A tryptophan on one of the target's helices marks this binding site, with a glutamate next to it and a stretch of strand close by. The target is a putative pre-16S rRNA nuclease from Gammaproteobacteria, and the binder is a helical minibinder of 72 residues.

Target sequence: MSPPIALTTQIGSTLLGFDYGPRHIGVAVGQTLTGTATALTTVRARGQRPDWQRLEAIVREWQPAAAVVGLPMHMDDTEEALAAQARRFARQLEGRFRLPVHLIDERLTSLEARRQLGLSTARNAPPDPRVDAWAAKLILETWLATTAPGPLSPANEQPDPSQPDPA

Starting binder: QPYERDMVLIEMMQTFRKLLKKKGIKVSFGQIYAVATADMDNFFKITKEYLKDDPKGLKTMKKLKKLYKKSQ

The predicted pose of the binder on its target:
């Protein structure tokens, strides 16, 4: 028989969120209906190469409509290289999975993730593997809060990047 | 606390989907996730309805429900 009606009605779009890093990639899942996200897992990036088999399994299981990848903000040499790697990761997601991928400029997400998890935010605080997945949740929730369609037309949505500073 | 709540939520949905699959009911994680995040009380009603003839599955979901409420 067909699936129960209660499980097939009022379904928004499922999205994945990613906090890219050269050794670990945080993954979260979110829902446009509620504008909320849930931390899902952390995927290894062996030798700065993502575990594409694991990522493919996640995409196949959740069948997302799109993905969101966070970009680091500060443009010193180290962060510029990381941002380029994150953009490459986004293009690989798009090409491998035929998935629309959005980039969102995020800053201090790891710090906020630590704060929300009750972990030290000191610069020498020990690493905690939960931080990457939680950061991906925050990235995705930020995107959902600023771009998710509502019953009203998305008023800020003429892809107005709000963007660049002339100064 | 908030990380544990997310982990229990994911486990509840994975468990419920497995139990439904054993009954020959195929739904995606996205369908279950949308229902659960929209209204958790309704999600728990749905789990009771679909598992009413599966006492072991009901017991498992009740344990996860208690963990979920405890993780707030």
């Amino acid at each position: 028989m067909s699936p129960p009606i209660a499980l097939t009605t009022q379904i928004g779009s499922t999205l994945l969120g990613f906090d890219y890093g050269p050794r670990h990639i945080g993954v979260a899942v979110g829902q446009t209906l509620t504008g909320t996200a849930t931390a899902l897992t952390t995927v290894r990036a062996r030798g700065q190469r993502p575990d594409w088999q694991r990522l493919e399994a996640i995409v196949r299981e959740w069948q997302p409509a799109a993905a969101v990848v966070g970009l680091p903000m500060h443009m010193d040499d180290t962060e510029e290289a990381l941002a380029a790697q994150a953009r490459r990761f986004a293009r690989q997601l798009e090409g491998r999975f035929r998935l629309p991928v959005h980039l969102i400029d995020e800053r201090l997400t790891s710090l906020e993730a630590r704060r929300q998890l009750g972990l030290s935010t000191a610069r020498n605080a020990p690493p905690d593997p939960r931080v990457d997945a939680w950061a991906a949740k925050l990235i995705l929730e930020t995107w959902l809060a600023t771009t998710a369609p509502g019953p009203l037309s998305p008023a800020n949505e003429q892809p107005d990047p709000s963007q660049p500073d002339p100064a | 606390q908030p990380y544990e709540r997310d982990m229990v939520l994911i486990e509840m949905m994975q468990t419920f989907r497995k139990l439904l699959k054993k009954k020959g009911i195929k739904v995606s994680f996205g369908q279950i996730y949308a229902v659960a995040t929209a209204d958790m009380d309704n999600f728990f009603k749905i789990t009771k309805e679909y598992l009413k003839d599966d006492p072991k599955g009901l017991k498992t979901m009740k344990k996860l429900k208690k963990l979920y409420k405890k993780s707030q």

Every structure here is predicted, and every verdict on binding is computed from those structures, not measured. Each candidate is made from the best design so far, called the parent, and replaces it only by outperforming it.

## Candidate 1: position 20

Binder Leu20, in helix 1, only grazes target Leu7. What does p.Leu20Glu do?

Result: The candidate is far less likely to bind, by the model, and no reliable binding arrangement emerges. Since Leu20 contributes so little contact, it probably supports the binder's own fold, where a buried charge would be costly.

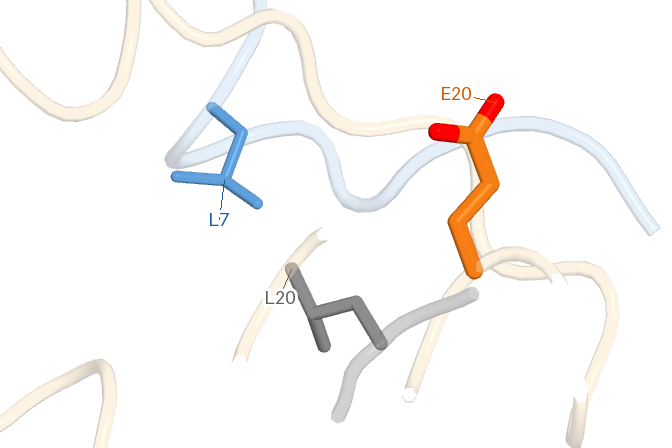
The p.Leu20Glu variant laid onto the parent's pose near target Leu7, with the old side chain gray, the new one orange and the target blue. Only one of the repeated predictions is pictured each time, with dashes for its possible hydrogen bonds; the text follows the consensus of the predictions, so the two can differ.

## Candidate 2: position 31

Binder Gln31, in helix 2, brushes target Leu7 and Thr8. How does the negative charge of p.Gln31Glu fare?

Result: It ties with the parent in silico. Glu31 skims the same residues and target Ile5, while binder Tyr50 gains contact with target Pro3. The charge probably stays exposed to water.

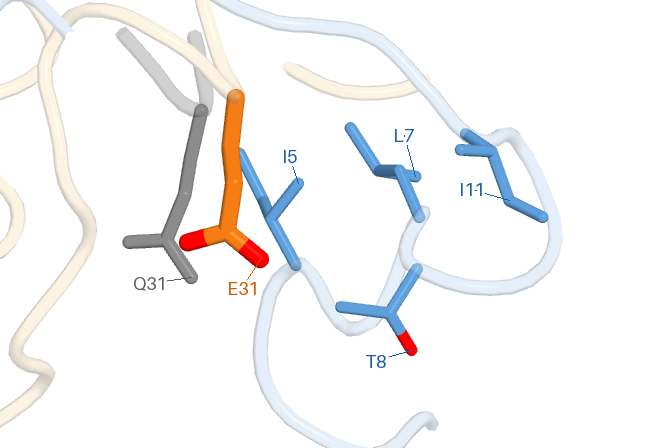
The p.Gln31Glu substitution beside target Ile5, Leu7 and Thr8.

## Candidate 3: position 13

Binder Met13, in helix 1, rests against target Trp62, the tryptophan that marks the site. What follows from p.Met13Trp?

Result: The candidate underperforms in silico. Trp13 lies against target Thr38 instead, and binder Tyr33 loses its packing and backbone hydrogen bond there, gaining a bond to the backbone of target Thr36. The bulky ring seems to crowd its neighbor out of place.

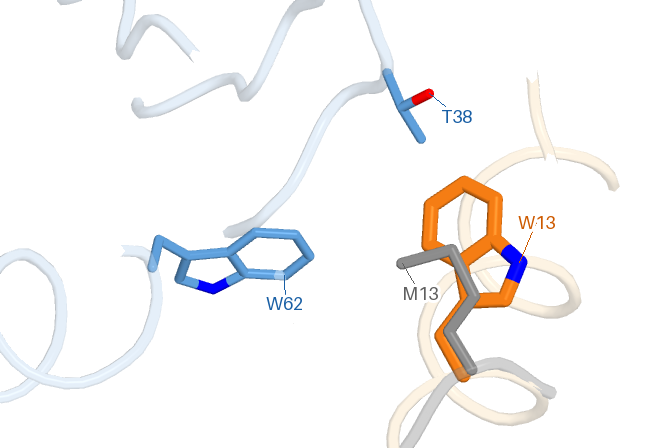
The p.Met13Trp substitution with target Thr38 and Trp62.

## Candidate 4: position 2

Binder Pro2, at the start of helix 1, leans on target Trp134. Does p.Pro2Gln matter?

Result: The two designs are level by the score. Gln2 meets the same tryptophan, so this contact apparently does not require proline's ring.

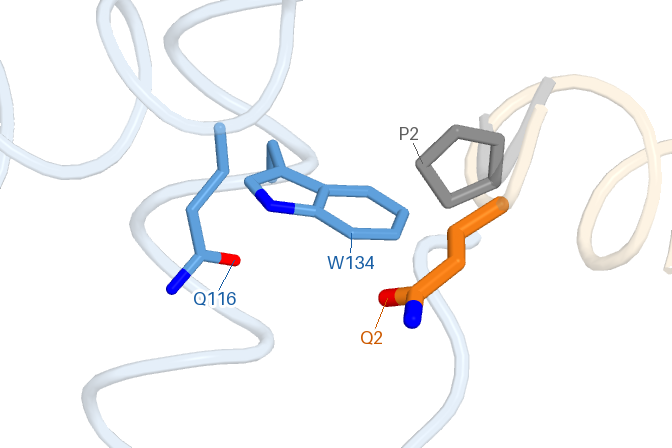
The p.Pro2Gln substitution near target Gln116 and Trp134.

## Candidate 5: position 31

Binder Gln31 makes only glancing contact with target Leu7 and Thr8. What happens with the longer, positive side chain of p.Gln31Arg?

Result: Binding is about as likely as before, by the model. Arg31 lies along target Leu7, Thr8 and Thr9 and hydrogen-bonds to their backbone. Such bonds may only repay the cost of displacing water and ordering a flexible side chain.

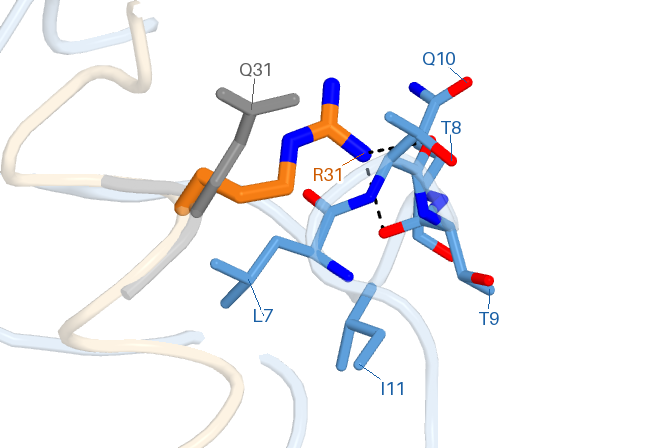
The p.Gln31Arg substitution beside target Leu7, Thr8 and Thr9.

## Candidate 6: positions 34 and 50

Binder Ala34, in helix 2, touches target Gln31, and binder Tyr50, in helix 3, touches target Pro4. How do p.Ala34Met and p.Tyr50Met fare together?

Result: The pair outperforms in silico, and this candidate becomes the parent. Met34 adds contacts with target Gly12 and Ser13, and Met50 with target Leu7. Binder Thr37 also gains a hydrogen bond to target Gln31. Flexible, nonpolar methionines may fit this surface more closely, but neither substitution can be credited alone.

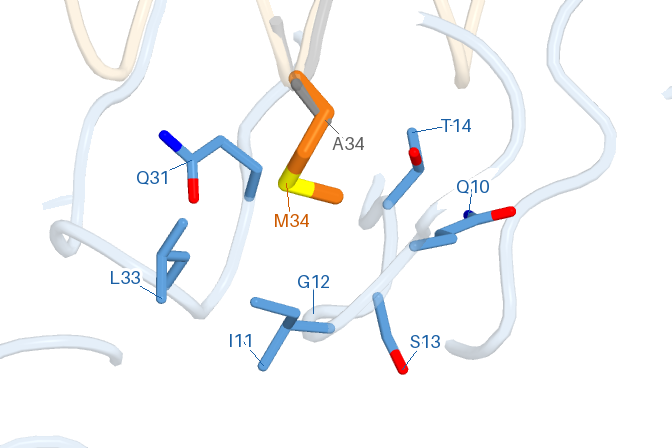
The p.Ala34Met substitution with target Gly12, Ser13 and Gln31.

## Candidate 7: positions 2 and 6

Binder Asp6, in helix 1, sits against target Thr38, Ala39 and Trp134, hydrogen-bonds to the Ala39 backbone and forms a salt bridge with target Lys137. Binder Pro2 also meets Trp134. What comes of p.Pro2Gln with p.Asp6Thr?

Result: The candidate is far inferior by the score. Gln2 still meets Trp134, but Thr6 keeps only Thr38, and binder Tyr3, Leu9 and Ile10 lose contacts with that target strand. As p.Pro2Gln alone is neutral in candidate 4, losing the aspartate's polar bonds is the likely cause.

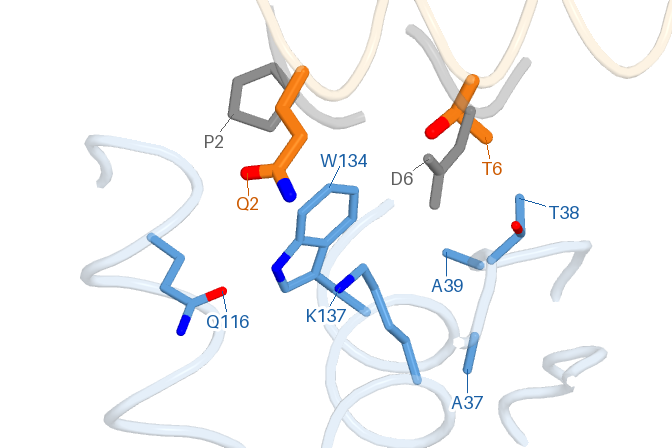
The p.Asp6Thr and p.Pro2Gln substitutions with target Thr38, Ala39, Trp134 and Lys137.

## Candidate 8: position 34

Binder Met34 contacts target Gly12, Ser13 and Gln31. What does the branched side chain of p.Met34Leu change?

Result: The candidate matches the parent in silico. Leu34 touches target Gln10, Ile11, Gln31 and Leu33, while binder Thr37 loses its hydrogen bond to target Gln31. Gains and losses appear to cancel.

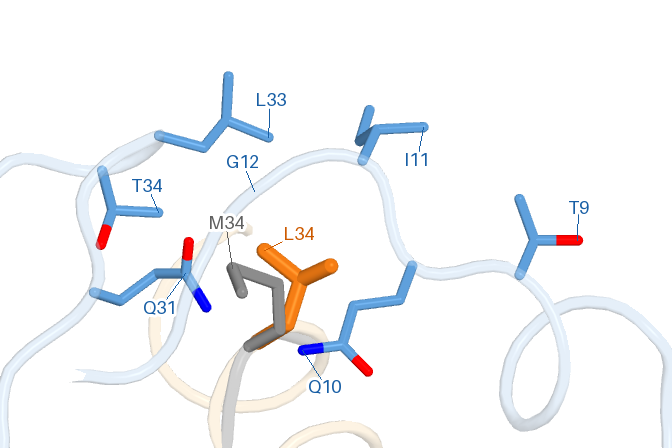
The p.Met34Leu substitution among target Gln10, Ile11, Gln31 and Leu33.

## Candidate 9: position 29

Binder Phe29, in helix 2, lies against target Glu61 and Trp62. What happens when p.Phe29Ala removes its ring?

Result: This candidate is more likely to bind, by the model, and is the new parent. Ala29 still touches both residues, and binder Gln14 gains a hydrogen bond to target Glu61. A methyl group may let the helix settle more comfortably than a ring does.

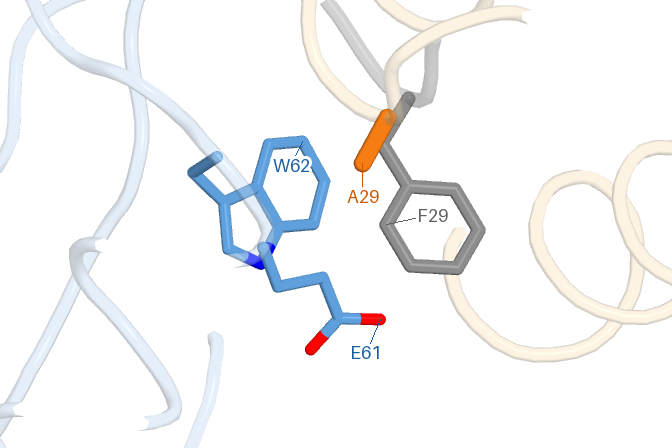
The p.Phe29Ala substitution beside target Glu61 and Trp62.

## Candidate 10: position 34

In this parent, binder Met34 touches target Gln10, Gly12, Ser13 and Gln31. How does the polar p.Met34Asn compare?

Result: It is equivalent by the score. Asn34 stays against target Gln31 and hydrogen-bonds to target Thr14, which may make up for the lost packing.

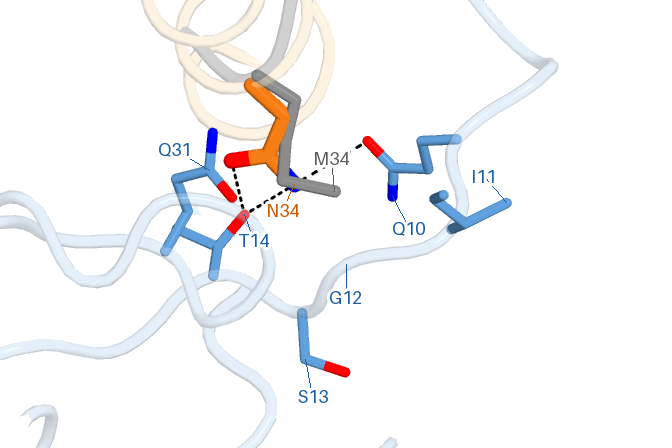
The p.Met34Asn substitution with target Gly12, Ser13, Thr14 and Gln31.

## Candidate 11: positions 4 and 28

Binder Glu4, in helix 1, has no lasting contact with the target, and binder Ser28, in a loop, grazes target Gln63. What do p.Glu4Arg and p.Ser28Asn do?

Result: Performance in silico is essentially unchanged. Arg4 finds no steady partner either, while Asn28 rests against Gln63. Both positions probably lie too far toward the edge to matter much.

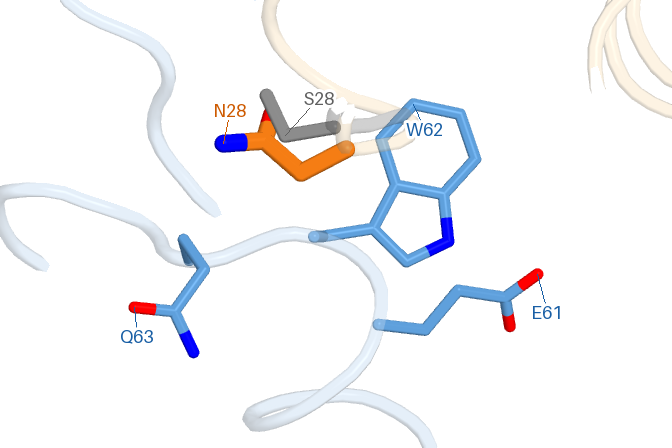
The p.Ser28Asn substitution near target Glu61, Trp62 and Gln63.

## Candidate 12: position 35

Binder Val35, in helix 2, sits against target Leu7. Does the extra carbon of p.Val35Ile make a difference?

Result: The candidate is about as likely to bind as the parent, by the model. Ile35 keeps that contact, while binder Val27 loses target Pro3. Either branched side chain seems sufficient to cover the leucine.

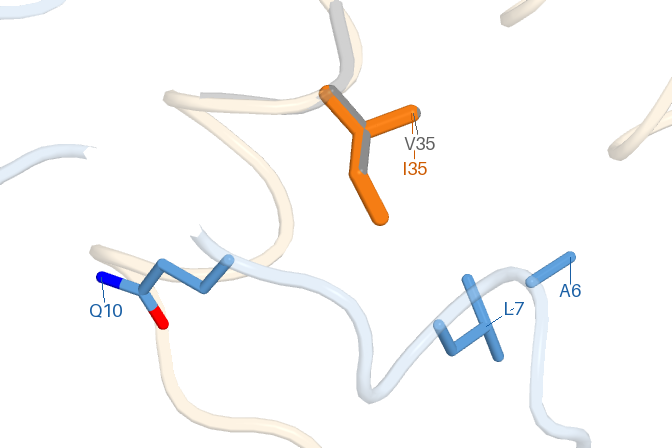
The p.Val35Ile substitution with target Ala6, Leu7 and Gln10.

## Candidate 13: position 28

Binder Ser28 only just reaches target Gln63. What is the effect of the much larger p.Ser28Tyr?

Result: Candidate and parent are even by the score. Tyr28 lies against Gln63, as asparagine does, suggesting an open position where added contact is worth little.

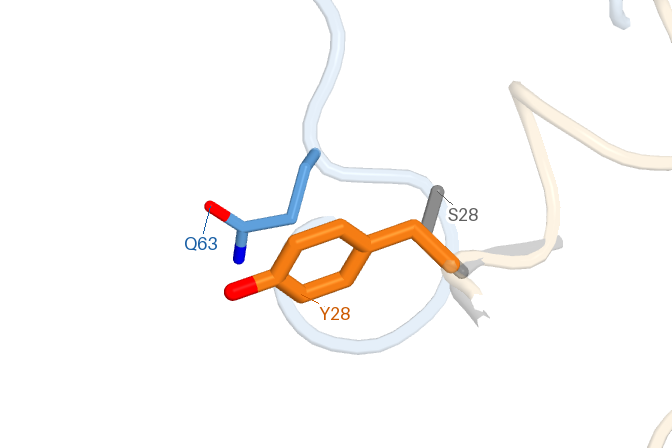
The p.Ser28Tyr substitution beside target Gln63.

## Candidate 14: positions 6 and 26

Binder Asp6 bonds to target Lys137 and the Ala39 backbone, while binder Lys26, in the loop, skims target Met1 and Pro3. How do p.Asp6Ile and p.Lys26Val fare?

Result: The candidate underperforms by a wide margin in silico. Ile6 keeps the packing against target Thr38, Ala39 and Trp134 but forms neither polar bond. Val26 has no stable contact, and binder Tyr3 loses target Ala39. The substitutions are not tested separately, but the parallel with candidate 7 suggests that packing cannot replace the carboxylate.

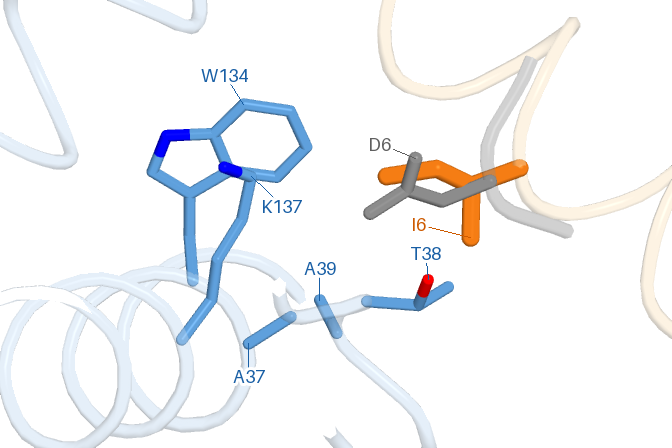
The p.Asp6Ile substitution with target Thr38, Ala39, Trp134 and Lys137.

## Candidate 15: position 13

Binder Met13 still rests on target Trp62. What does the shorter, branched p.Met13Val bring?

Result: The candidate is superior by the score and is carried forward. Val13 keeps the Trp62 contact, and binder Gln14 now reaches that ring too. Taken with candidate 3, this suggests a tight space that suits a compact nonpolar side chain.

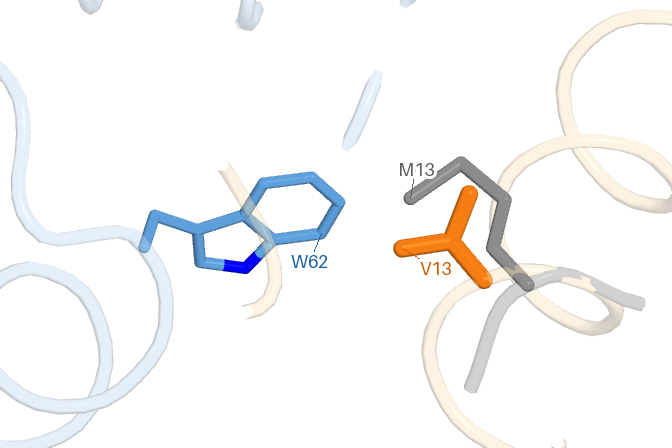
The p.Met13Val substitution beside target Trp62.

## Candidate 16: positions 16 and 17

In helix 1, binder Phe16 touches target Leu7, and binder Arg17 touches target Glu61. What follows from p.Phe16Ile with p.Arg17Tyr?

Result: The pair draws level with the parent in silico. Tyr17 maintains the Glu61 contact, but Ile16 no longer reaches the target consistently, and binder Ile46 loses target Ala6. Other nonpolar binder residues probably cover Leu7 well enough.

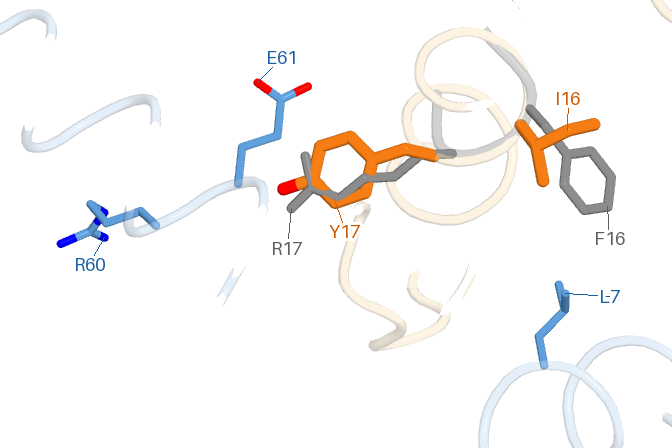
The p.Arg17Tyr and p.Phe16Ile substitutions with target Leu7, Arg60 and Glu61.

## Candidate 17: positions 17 and 33

Binder Tyr33, in helix 2, nestles among target Val29, Gly30, Gln31, Thr38 and Trp62, hydrogen-bonding to the Val29 and Thr38 backbone and the Thr38 side chain. Binder Arg17 touches target Glu61. What do p.Arg17Ala and p.Tyr33Glu do together?

Result: The candidate is less likely to bind, by the model. Ala17 loses contact. Glu33 touches target Trp62 and hydrogen-bonds to target Gln31 and Thr38, but lacks the tyrosine's backbone bonds. Binder Gly30 also trades its bonds to target Thr14 and Trp62 for a bond to Gln31. Loss of the ring is the likelier cause, though p.Arg17Ala may contribute.

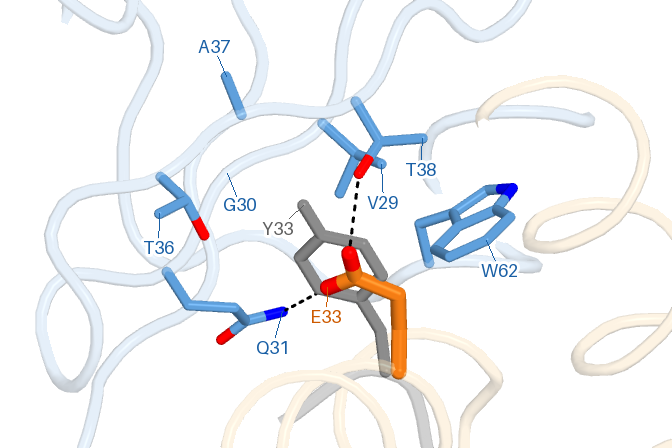
The p.Tyr33Glu substitution among target Val29, Gly30, Gln31, Thr38 and Trp62.

## Candidate 18: position 14

Binder Gln14, in helix 1, touches target Glu61 and Trp62 and hydrogen-bonds to the glutamate. How does p.Gln14Ala compare?

Result: The score scarcely separates it from the parent. Ala14 gives up those contacts, while binder Thr37 gains target Thr36. The glutamine's bond may be worth little in competition with water.

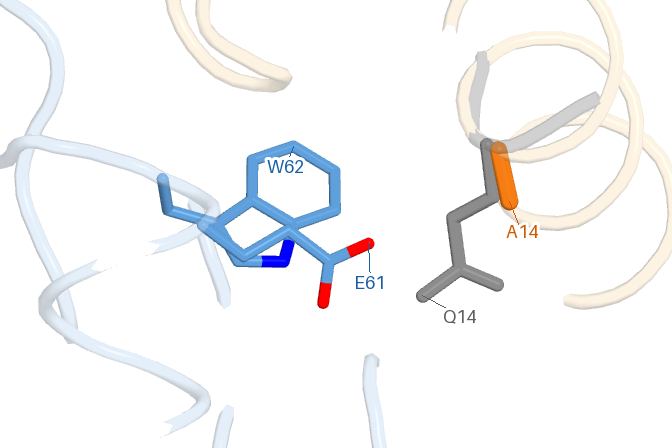
The p.Gln14Ala substitution near target Glu61 and Trp62.

## Candidate 19: positions 3 and 34

Binder Tyr3, in helix 1, lies against target Ala39, Leu117, Arg130 and Trp134, and binder Met34 against target Ile11, Gly12, Ser13 and Gln31. What comes of p.Tyr3Phe with p.Met34Leu?

Result: The candidate is on a par with the parent in silico. Phe3 keeps the same partners, so the hydroxyl seems dispensable. Leu34 meets target Gln10, Gly12 and Gln31, consistent with an adaptable position.

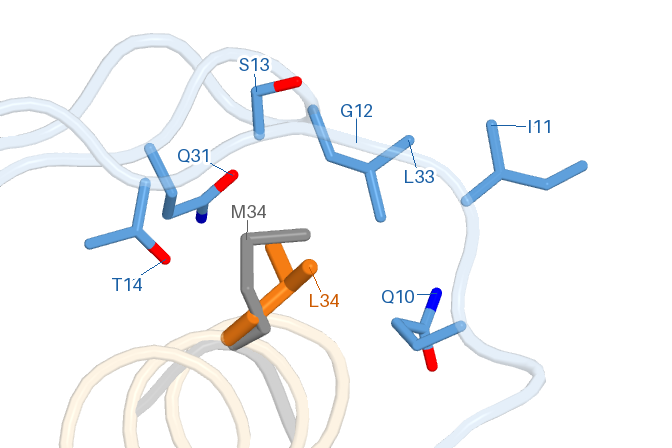
The p.Met34Leu substitution with target Gln10, Gly12 and Gln31.

## The final design

Candidate 15 is the best overall. It carries p.Met13Val, p.Phe29Ala, p.Ala34Met and p.Tyr50Met, far outperforms the starting binder in silico, and has a confidently predicted interface.

Final binder: QPYERDMVLIEMVQTFRKLLKKKGIKVSAGQIYMVATADMDNFFKITKEMLKDDPKGLKTMKKLKKLYKKSQ

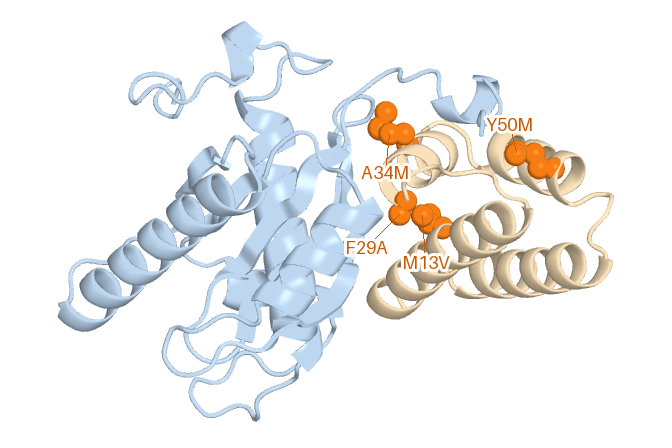
The whole final complex, with the target pale blue, the binder pale orange and the side chains that differ from the start as orange spheres.

## What this target wants

The predictions favor aspartate at binder position 6, bonding to target Lys137 and the Ala39 backbone, and tyrosine at position 33, bonding to the target strands beside Trp62. Both appear to anchor the interface, although the evidence comes from paired substitutions. Against target Trp62, they favor compact nonpolar side chains: valine at binder position 13 and alanine at 29.

Methionines at binder positions 34 and 50 are favored as a pair, with leucine or asparagine doing about as well at 34. Either tyrosine or phenylalanine serves at position 3, near target Trp134. The changes tried at binder positions 2, 4, 14, 28, 31 and 35 make little difference, even when they add contacts.

The predictions argue against a bulky ring at binder position 13 or 29, a negative charge in place of Leu20 or Tyr33, and any trade of the polar bonds of Asp6 for packing alone.